Scientist: The target is the osmotically inducible protein OsmC from Bacillus: MSNLNVKLNAVWKGGVEGNGTIKSQYIDIPIAIGTEYGGNGEGASPKEILVSSVQACYVATLVSMVESRKLPVVSIEVDSEMVASDSSFDIIHYPRVVLSADATEKEVQSMQRVNEAADRACIVGNMIKKAGVEIEVKGKVSTL

The starting binder is a 63-residue minibinder: DRGEDERFLRIVRRVAEREAKEEGYSQEWVEAVVEHAREMLEDGKVEAKDEAFAERLVDNLRV

In silico complex, binder last:
Amino acid sequence: MSNLNVKLNAVWKGGVEGNGTIKSQYIDIPIAIGTEYGGNGEGASPKEILVSSVQACYVATLVSMVESRKLPVVSIEVDSEMVASDSSFDIIHYPRVVLSADATEKEVQSMQRVNEAADRACIVGNMIKKAGVEIEVKGKVSTL
Amino acid sequence: DRGEDERFLRIVRRVAEREAKEEGYSQEWVEAVVEHAREMLEDGKVEAKDEAFAERLVDNLRV
């Protein structure tokens, strides 16, 4: 925390119906105000960007756990969505993990637990939970 | 040995709590780190039950 610096630049052209970008070395995101708020809707919203940061953290945590446990992963794909709730909004992660054909049943079960564990260890996700967001994981594990 | 496993998990917890205090991580994260270590012990994936390995384990979960 103390030695991490994140620097972003945002540029906007026009009024509410205009467009902008957020940039850094590794980020280049078009942004716009949604049509429900009078904008043109042709860019990412703040909520979408927030969910993407939680997803990136979840994926990184998942990869780290898979490596530590030496699971025989062939591929990882994660979809994530935001769903409105009474208190705020909820996030759902849909990890889809393919293990090698020779993966054991113990390894399949371990991978199922890792899909859940990665959320509990997700630092960005845990920050959002303090704000009242709930996060669910609906994972699938298969073998070649 | 279960006694060695419990000692290792106490080391992991201590390291994770120190990191969480320094970085502002939650107790949920600390519990998740300890649980990850416990499952690694159960699966025979802990290479050494010492502070050096505990530090690497915790560091790998700092995203």

Where do they meet?

Colleague: On a mostly helical face of the target, where Ala60, Met65, Ala121 and Ile123 offer nonpolar surface, Ser64 and Ser68 offer hydroxyls, and Arg69, Lys70, Arg113, Arg120 and Lys129 carry positive charge. The binder mainly uses its second helix, the neighbouring loops and its C-terminal end. Every structure and outcome here is computed, with no binding measurements behind it. Each variant is compared with the parent, the best design up to that point.

Scientist: Binder Met40, in helix 2, rests against target Ser68. Is the binder improved by M40A?

Colleague: It appears not; predicted binding worsens. Ala40 only grazes target Arg69. Binder Lys45 gains a salt bridge to target Glu107, while binder Glu47 loses its bridge to target Lys70. A methyl group is probably too short to cover the surface methionine reaches.

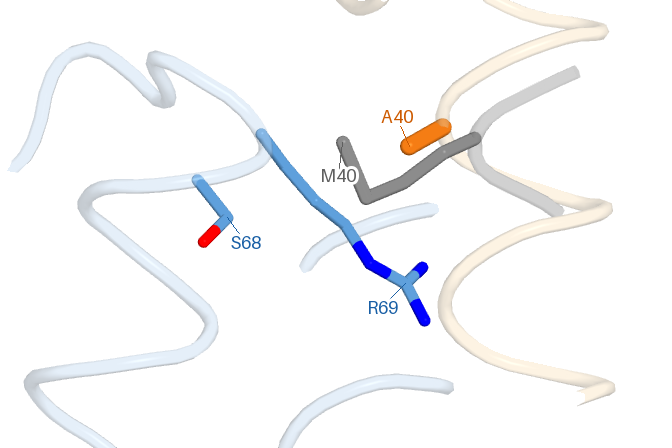
M40A near target Ser68 and Arg69, with the old side chain gray, the new one orange and target residues blue. These views use one predicted model apiece and draw its polar contacts as dashes; the description keeps to bonds found in a majority of the models.

Scientist: Could you check whether M40H, at that same contact with target Ser68, gives the target a stronger partner?

Colleague: No, a weaker one is predicted. His40 hydrogen-bonds to the side chain and backbone of target Ser68 and touches Arg69. But the contacts around target Arg69 rearrange, with binder His36 losing its hydrogen bond, and the bridge to target Lys70 goes. Flexible, nonpolar methionine may simply fit better, so it stays.

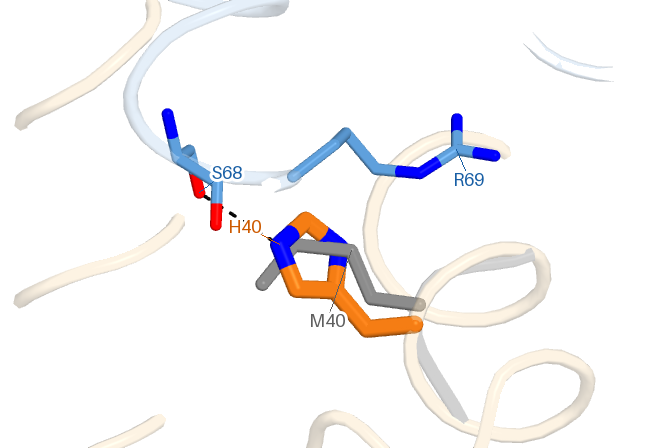
M40H beside target Ser68 and Arg69.

Scientist: Binder Glu35, in helix 2, has no lasting contact with the target. Imagine a version differing only by E35D. How would its affinity compare?

Colleague: Predicted affinity is roughly unchanged. Asp35 finds no steady partner either, and the charge is the same, which probably explains it. The parent keeps Glu35.

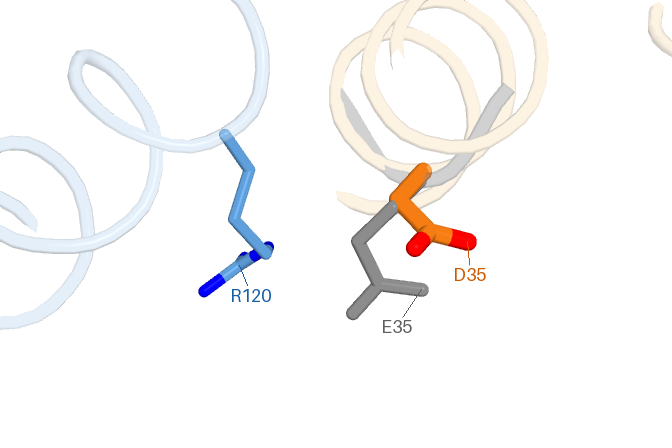
E35D with target Arg120.

Scientist: Binder Glu47, in a loop, forms a salt bridge with target Lys70. Does replacing it along with the unengaged Glu35, as E35H+E47K, improve the binder?

Colleague: It appears not; predicted binding worsens sharply. The variant has no reliable placement, so its contacts can't be read. Losing acids and putting a lysine near target Lys70 could cause repulsion, but neither replacement can be blamed alone.

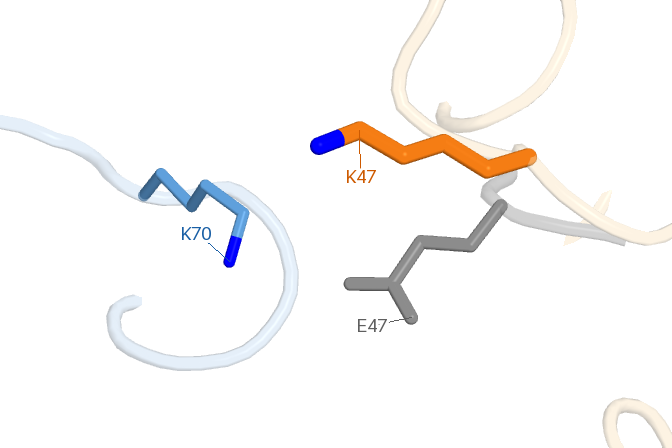
E47K near target Lys70, with the variant laid onto the parent's pose.

Scientist: Binder Trp29, in helix 2, lies against target Ala121 and Ile123. Does W29M make a stronger partner?

Colleague: No, a far weaker one in the prediction, and where it would sit is uncertain. The broad indole ring probably anchors the helix on this nonpolar patch in a way slender methionine cannot.

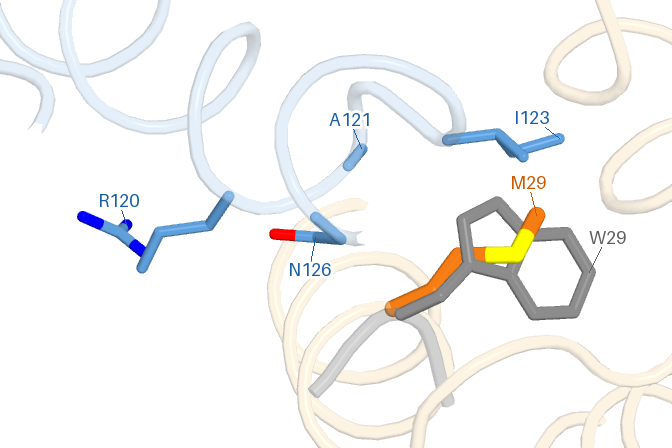
W29M among target Arg120, Ala121, Ile123 and Asn126.

Scientist: The binder's last residue, Val63, touches target Cys57 and Ile123. How would affinity compare with only V63F?

Colleague: Predicted affinity is higher, and this variant becomes the parent. Phe63 lies against target Ala60 and Ser64 instead. The larger ring plausibly covers more of that helix, whose small side chains leave room for it.

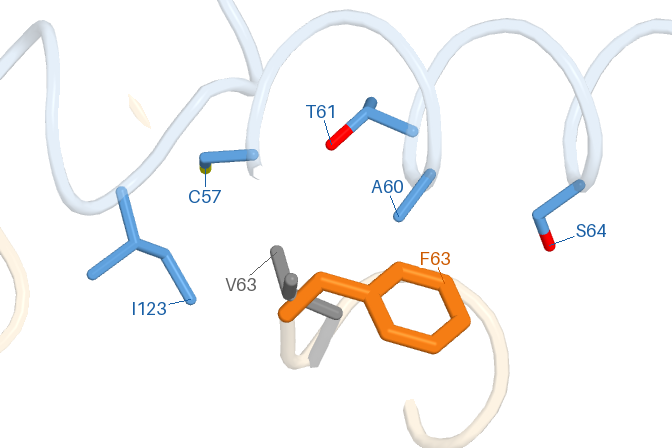
V63F with target Cys57, Ala60, Thr61, Ser64 and Ile123.

Scientist: Binder Ser26, in a loop, just brushes target Asn126 and Lys130. Is S26A an improvement?

Colleague: It appears not; predicted binding hardly changes. Ala26 settles against target Asn126, but that small contact seems to add little. Ser26 stays.

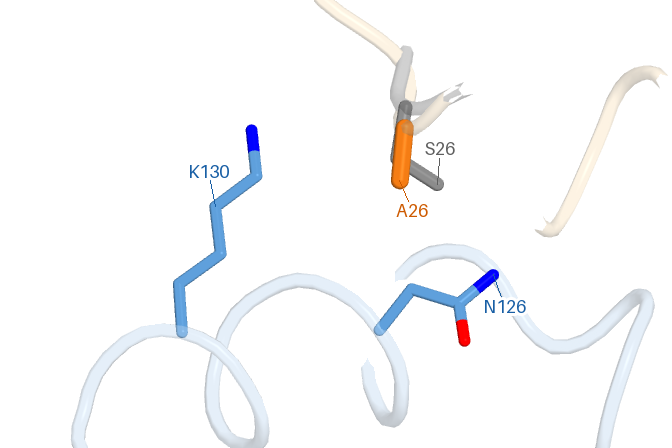
S26A near target Asn126 and Lys130.

Scientist: In helix 2, binder His36 touches target Met65 and Arg69, hydrogen-bonding to the arginine. Binder Glu39 leans on target Arg69 and forms salt bridges with it and Arg113. Does H36D+E39D give a stronger partner?

Colleague: Yes, a stronger one is predicted, and both replacements enter the parent. Asp36 still touches target Met65 and now forms a salt bridge with Arg69, while Asp39 keeps the bridges to both arginines. Binder Met40 reaches target Arg69, and binder Asp43 trades target Lys106 for Arg113 and Ser110, though binder Glu28 loses its bridge to target Lys129. A cluster of short acids seems to suit these arginines, but this variant can't divide the credit.

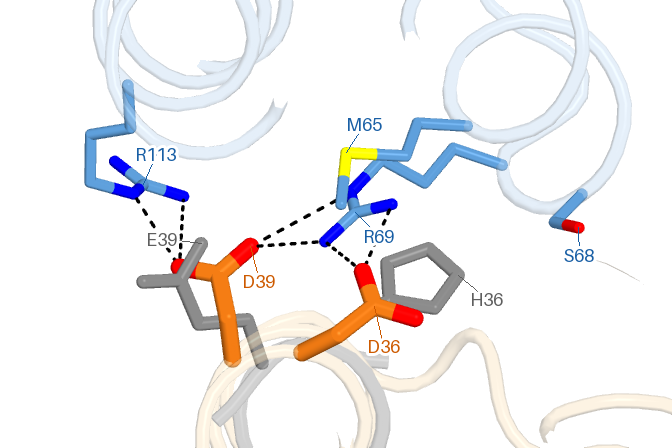
H36D+E39D with target Met65, Ser68, Arg69 and Arg113.

Scientist: Binder Glu47 pairs with target Lys70. Binder Asn60, in helix 3, has a backbone hydrogen bond with target Ser64 and also hydrogen-bonds to Ser68. How would affinity compare with E47W+N60T?

Colleague: It is predicted to be lower. Trp47 makes no lasting contact, and Thr60 keeps the bond to target Ser64 but not to Ser68. Either lost polar interaction could be responsible.

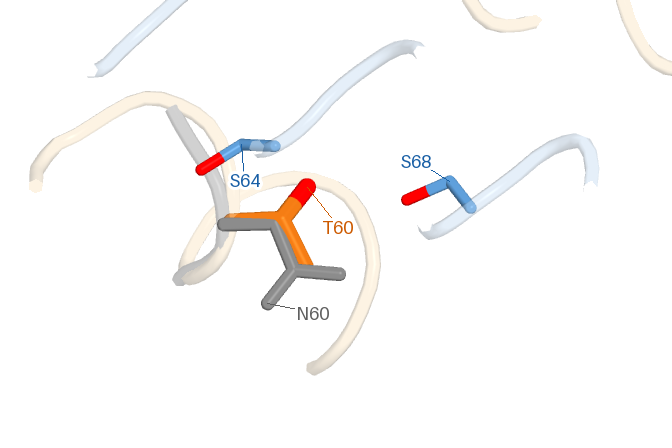
N60T beside target Ser64 and Ser68.

Scientist: Binder Glu28, in helix 2, now only skims target Arg120, Asn126 and Lys130, and binder Phe63 rests on target Ala60 and Ser64. Does E28N+F63H improve the binder?

Colleague: It appears not; the prediction is about level, so the parent stands. Asn28 remains peripheral. His63 contacts target Ala60 and Thr61 and hydrogen-bonds to Ser64, which binder Asn60 also engages more closely. Another flat ring may serve at 63, although the replacements could be offsetting each other.

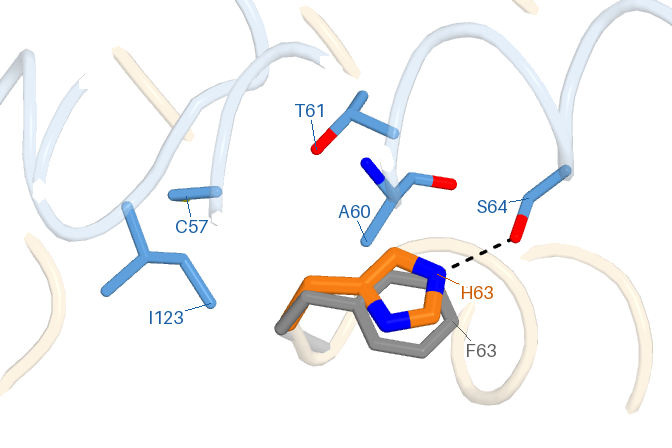
F63H with target Cys57, Ala60, Thr61, Ser64 and Ile123.

Scientist: Binder Arg62, in the C-terminal tail, grazes target Ile123. Could you check whether R62E makes a stronger partner?

Colleague: Yes, it is predicted to, and it becomes the parent. Glu62 is just as marginal against target Ile123, while binder Phe63 adds contact with target Thr61. Its own contacts don't explain the gain; negative charge may suit this basic face, or help the tail settle.

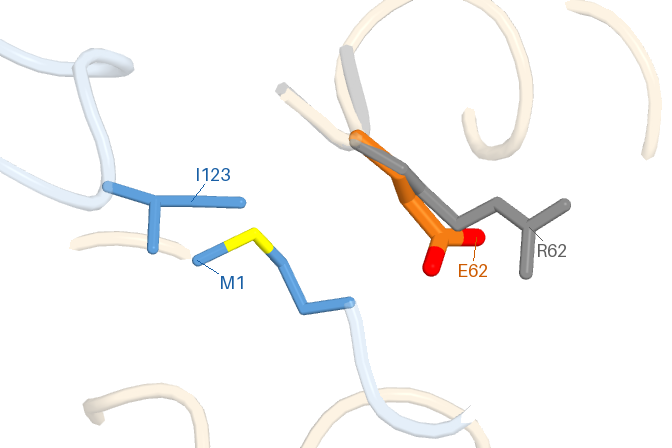
R62E near target Met1 and Ile123.

Scientist: So binder Glu62 skims target Ile123, and binder Phe63 covers target Ala60, Thr61 and Ser64. Imagine restoring the original tail with E62R+F63V. How would affinity compare?

Colleague: Predicted affinity is lower. Arg62 still only skims target Ile123, and Val63 touches target Ala60 and Thr61 but misses Ser64. That agrees with the earlier separate gains from glutamate and phenylalanine, so both stay.

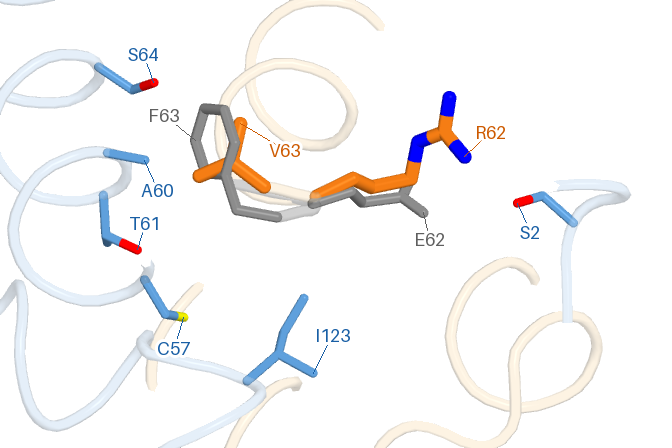
E62R+F63V with target Ser2, Cys57, Ala60, Thr61, Ser64 and Ile123.

Scientist: Binder Ser26 still lightly touches target Asn126 and Lys130. Does S26A improve the current parent?

Colleague: It appears not; predicted binding is essentially the same. Here Ala26 merely brushes the same residues, suggesting that the serine hydroxyl contributes little. The parent is unchanged.

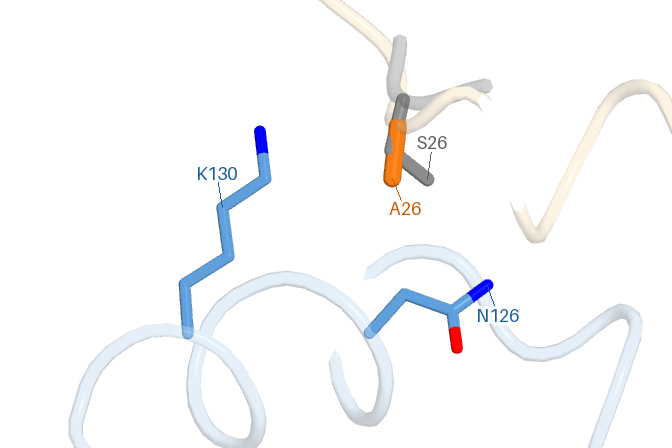
S26A in the updated parent, near target Asn126 and Lys130.

Scientist: Binder Met40 lies against target Ser68 and Arg69, and binder Leu61, in helix 3, against target Met65. Does M40Y+L61Y give a stronger partner?

Colleague: No, a much weaker one is predicted. Tyr40 keeps those neighbours and hydrogen-bonds to target Ser68, while Tyr61 touches target Met65 and Ala121. Binder Asp43 even gains a salt bridge to target Arg69. The added contacts don't account for the drop; either ring might be too bulky.

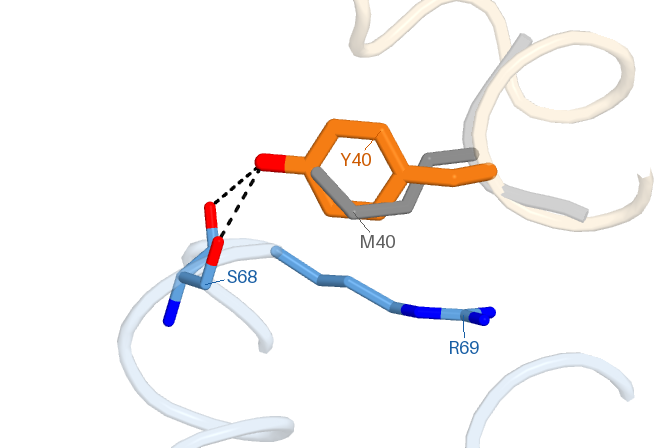
M40Y beside target Ser68 and Arg69.

Scientist: Binder Asp39 bridges target Arg69 and Arg113. How would affinity compare with D39E alone?

Colleague: Predicted affinity is far lower. Glu39 keeps these bridges and leans on target Arg69, but binder Asp43 loses its bridge to target Arg113, and binder Lys45 its hydrogen bond to the backbone of target Arg69. The extra methylene probably disturbs the surrounding network. With Asp36 present, length matters at 39 even when charge is the same.

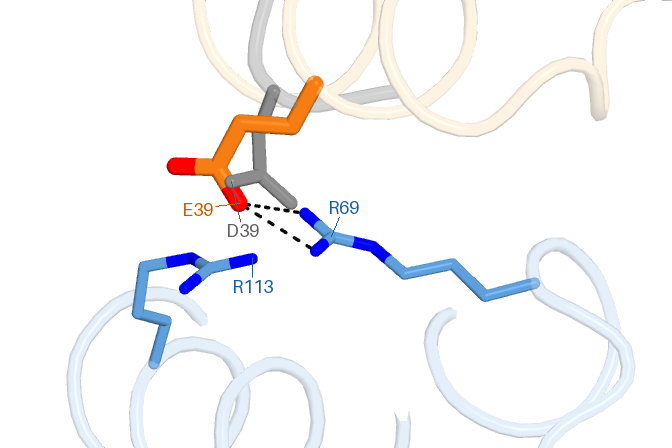
D39E with target Arg69 and Arg113.

Scientist: Back to binder Leu61, against target Met65. Is the binder improved by L61Y alone?

Colleague: It appears not; predicted binding worsens greatly. Tyr61 still touches target Met65, and binder Asp39 moves against target Arg113, so lost contacts aren't the explanation. The rigid, polar-tipped ring may fit poorly where leucine sits. This replacement could account for the double tyrosine result, leaving the effect of Tyr40 unknown.

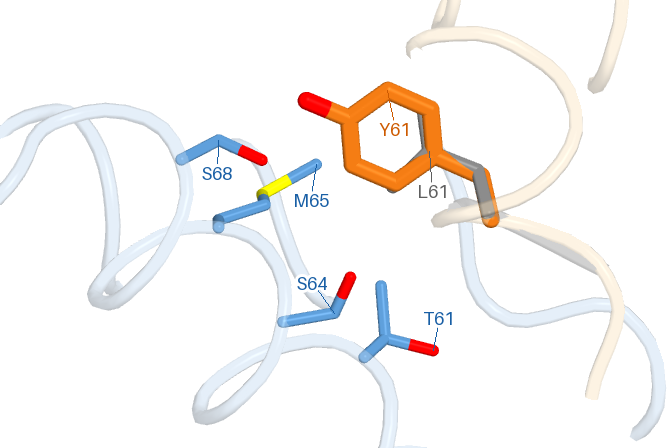
L61Y with target Thr61, Ser64, Met65 and Ser68.

Scientist: In the loop before helix 2, binder Tyr25 rests on target Ile123, and binder Ser26 grazes target Asn126 and Lys130. Does Y25R+S26E make a stronger partner?

Colleague: No, a weaker one is predicted. Arg25 still touches target Ile123 and Glu26 lies against target Lys130 without a salt bridge, while binder Phe63 loses target Thr61. Arginine may cover nonpolar surface less well than tyrosine, but the replacements aren't separated.

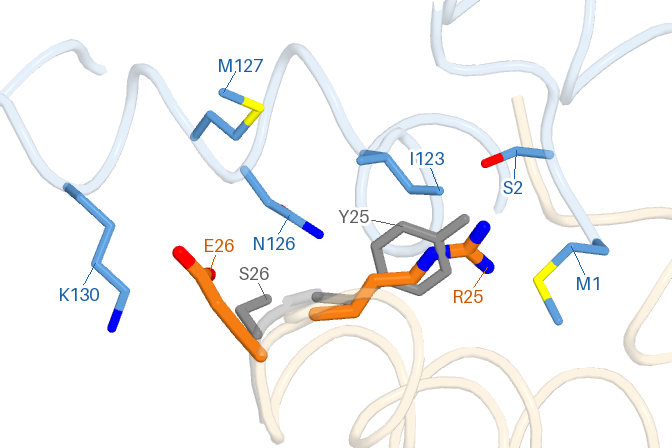
Y25R+S26E with target Met1, Ser2, Ile123, Asn126, Met127 and Lys130.

Scientist: Which design comes out best overall?

Colleague: The one carrying H36D+E39D+R62E+V63F. It is predicted to bind far better than the starting design, with a confidently modelled interface.

Its sequence is: DRGEDERFLRIVRRVAEREAKEEGYSQEWVEAVVEDARDMLEDGKVEAKDEAFAERLVDNLEF

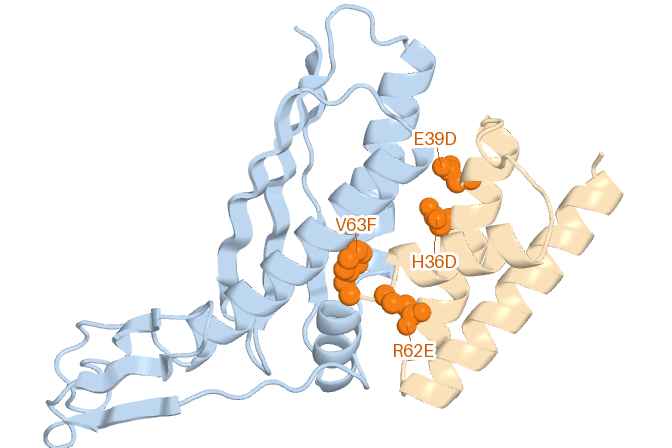
The whole final complex, with the target pale blue, the binder pale orange and side chains that differ from the start as orange spheres.

Scientist: What does this target want from a binder?

Colleague: The predictions favor short acids facing the target's arginines: binder Asp36 and Asp39 at Arg69, and binder Asp39 and Asp43 at Arg113. They also favor well-fitted nonpolar contacts: binder Trp29 over target Ala121 and Ile123, binder Leu61 against target Met65, and binder Met40 along target Ser68 and Arg69. The binder's tail does best with an acid at 62 and a ring at 63 over target Ala60, Thr61 and Ser64. Binder Tyr25, Glu47 and Asn60 seem worth keeping, though they change only in paired replacements, while positions 26 and 35 tolerate conservative swaps.

The predictions argue against methionine at binder position 29, glutamate at 39 alongside Asp36, alanine or histidine at 40, tyrosine at 61, and probably added positive charge near this basic face. Extra hydrogen bonds alone don't ensure better predicted binding; side-chain size and shape have to suit the spot too.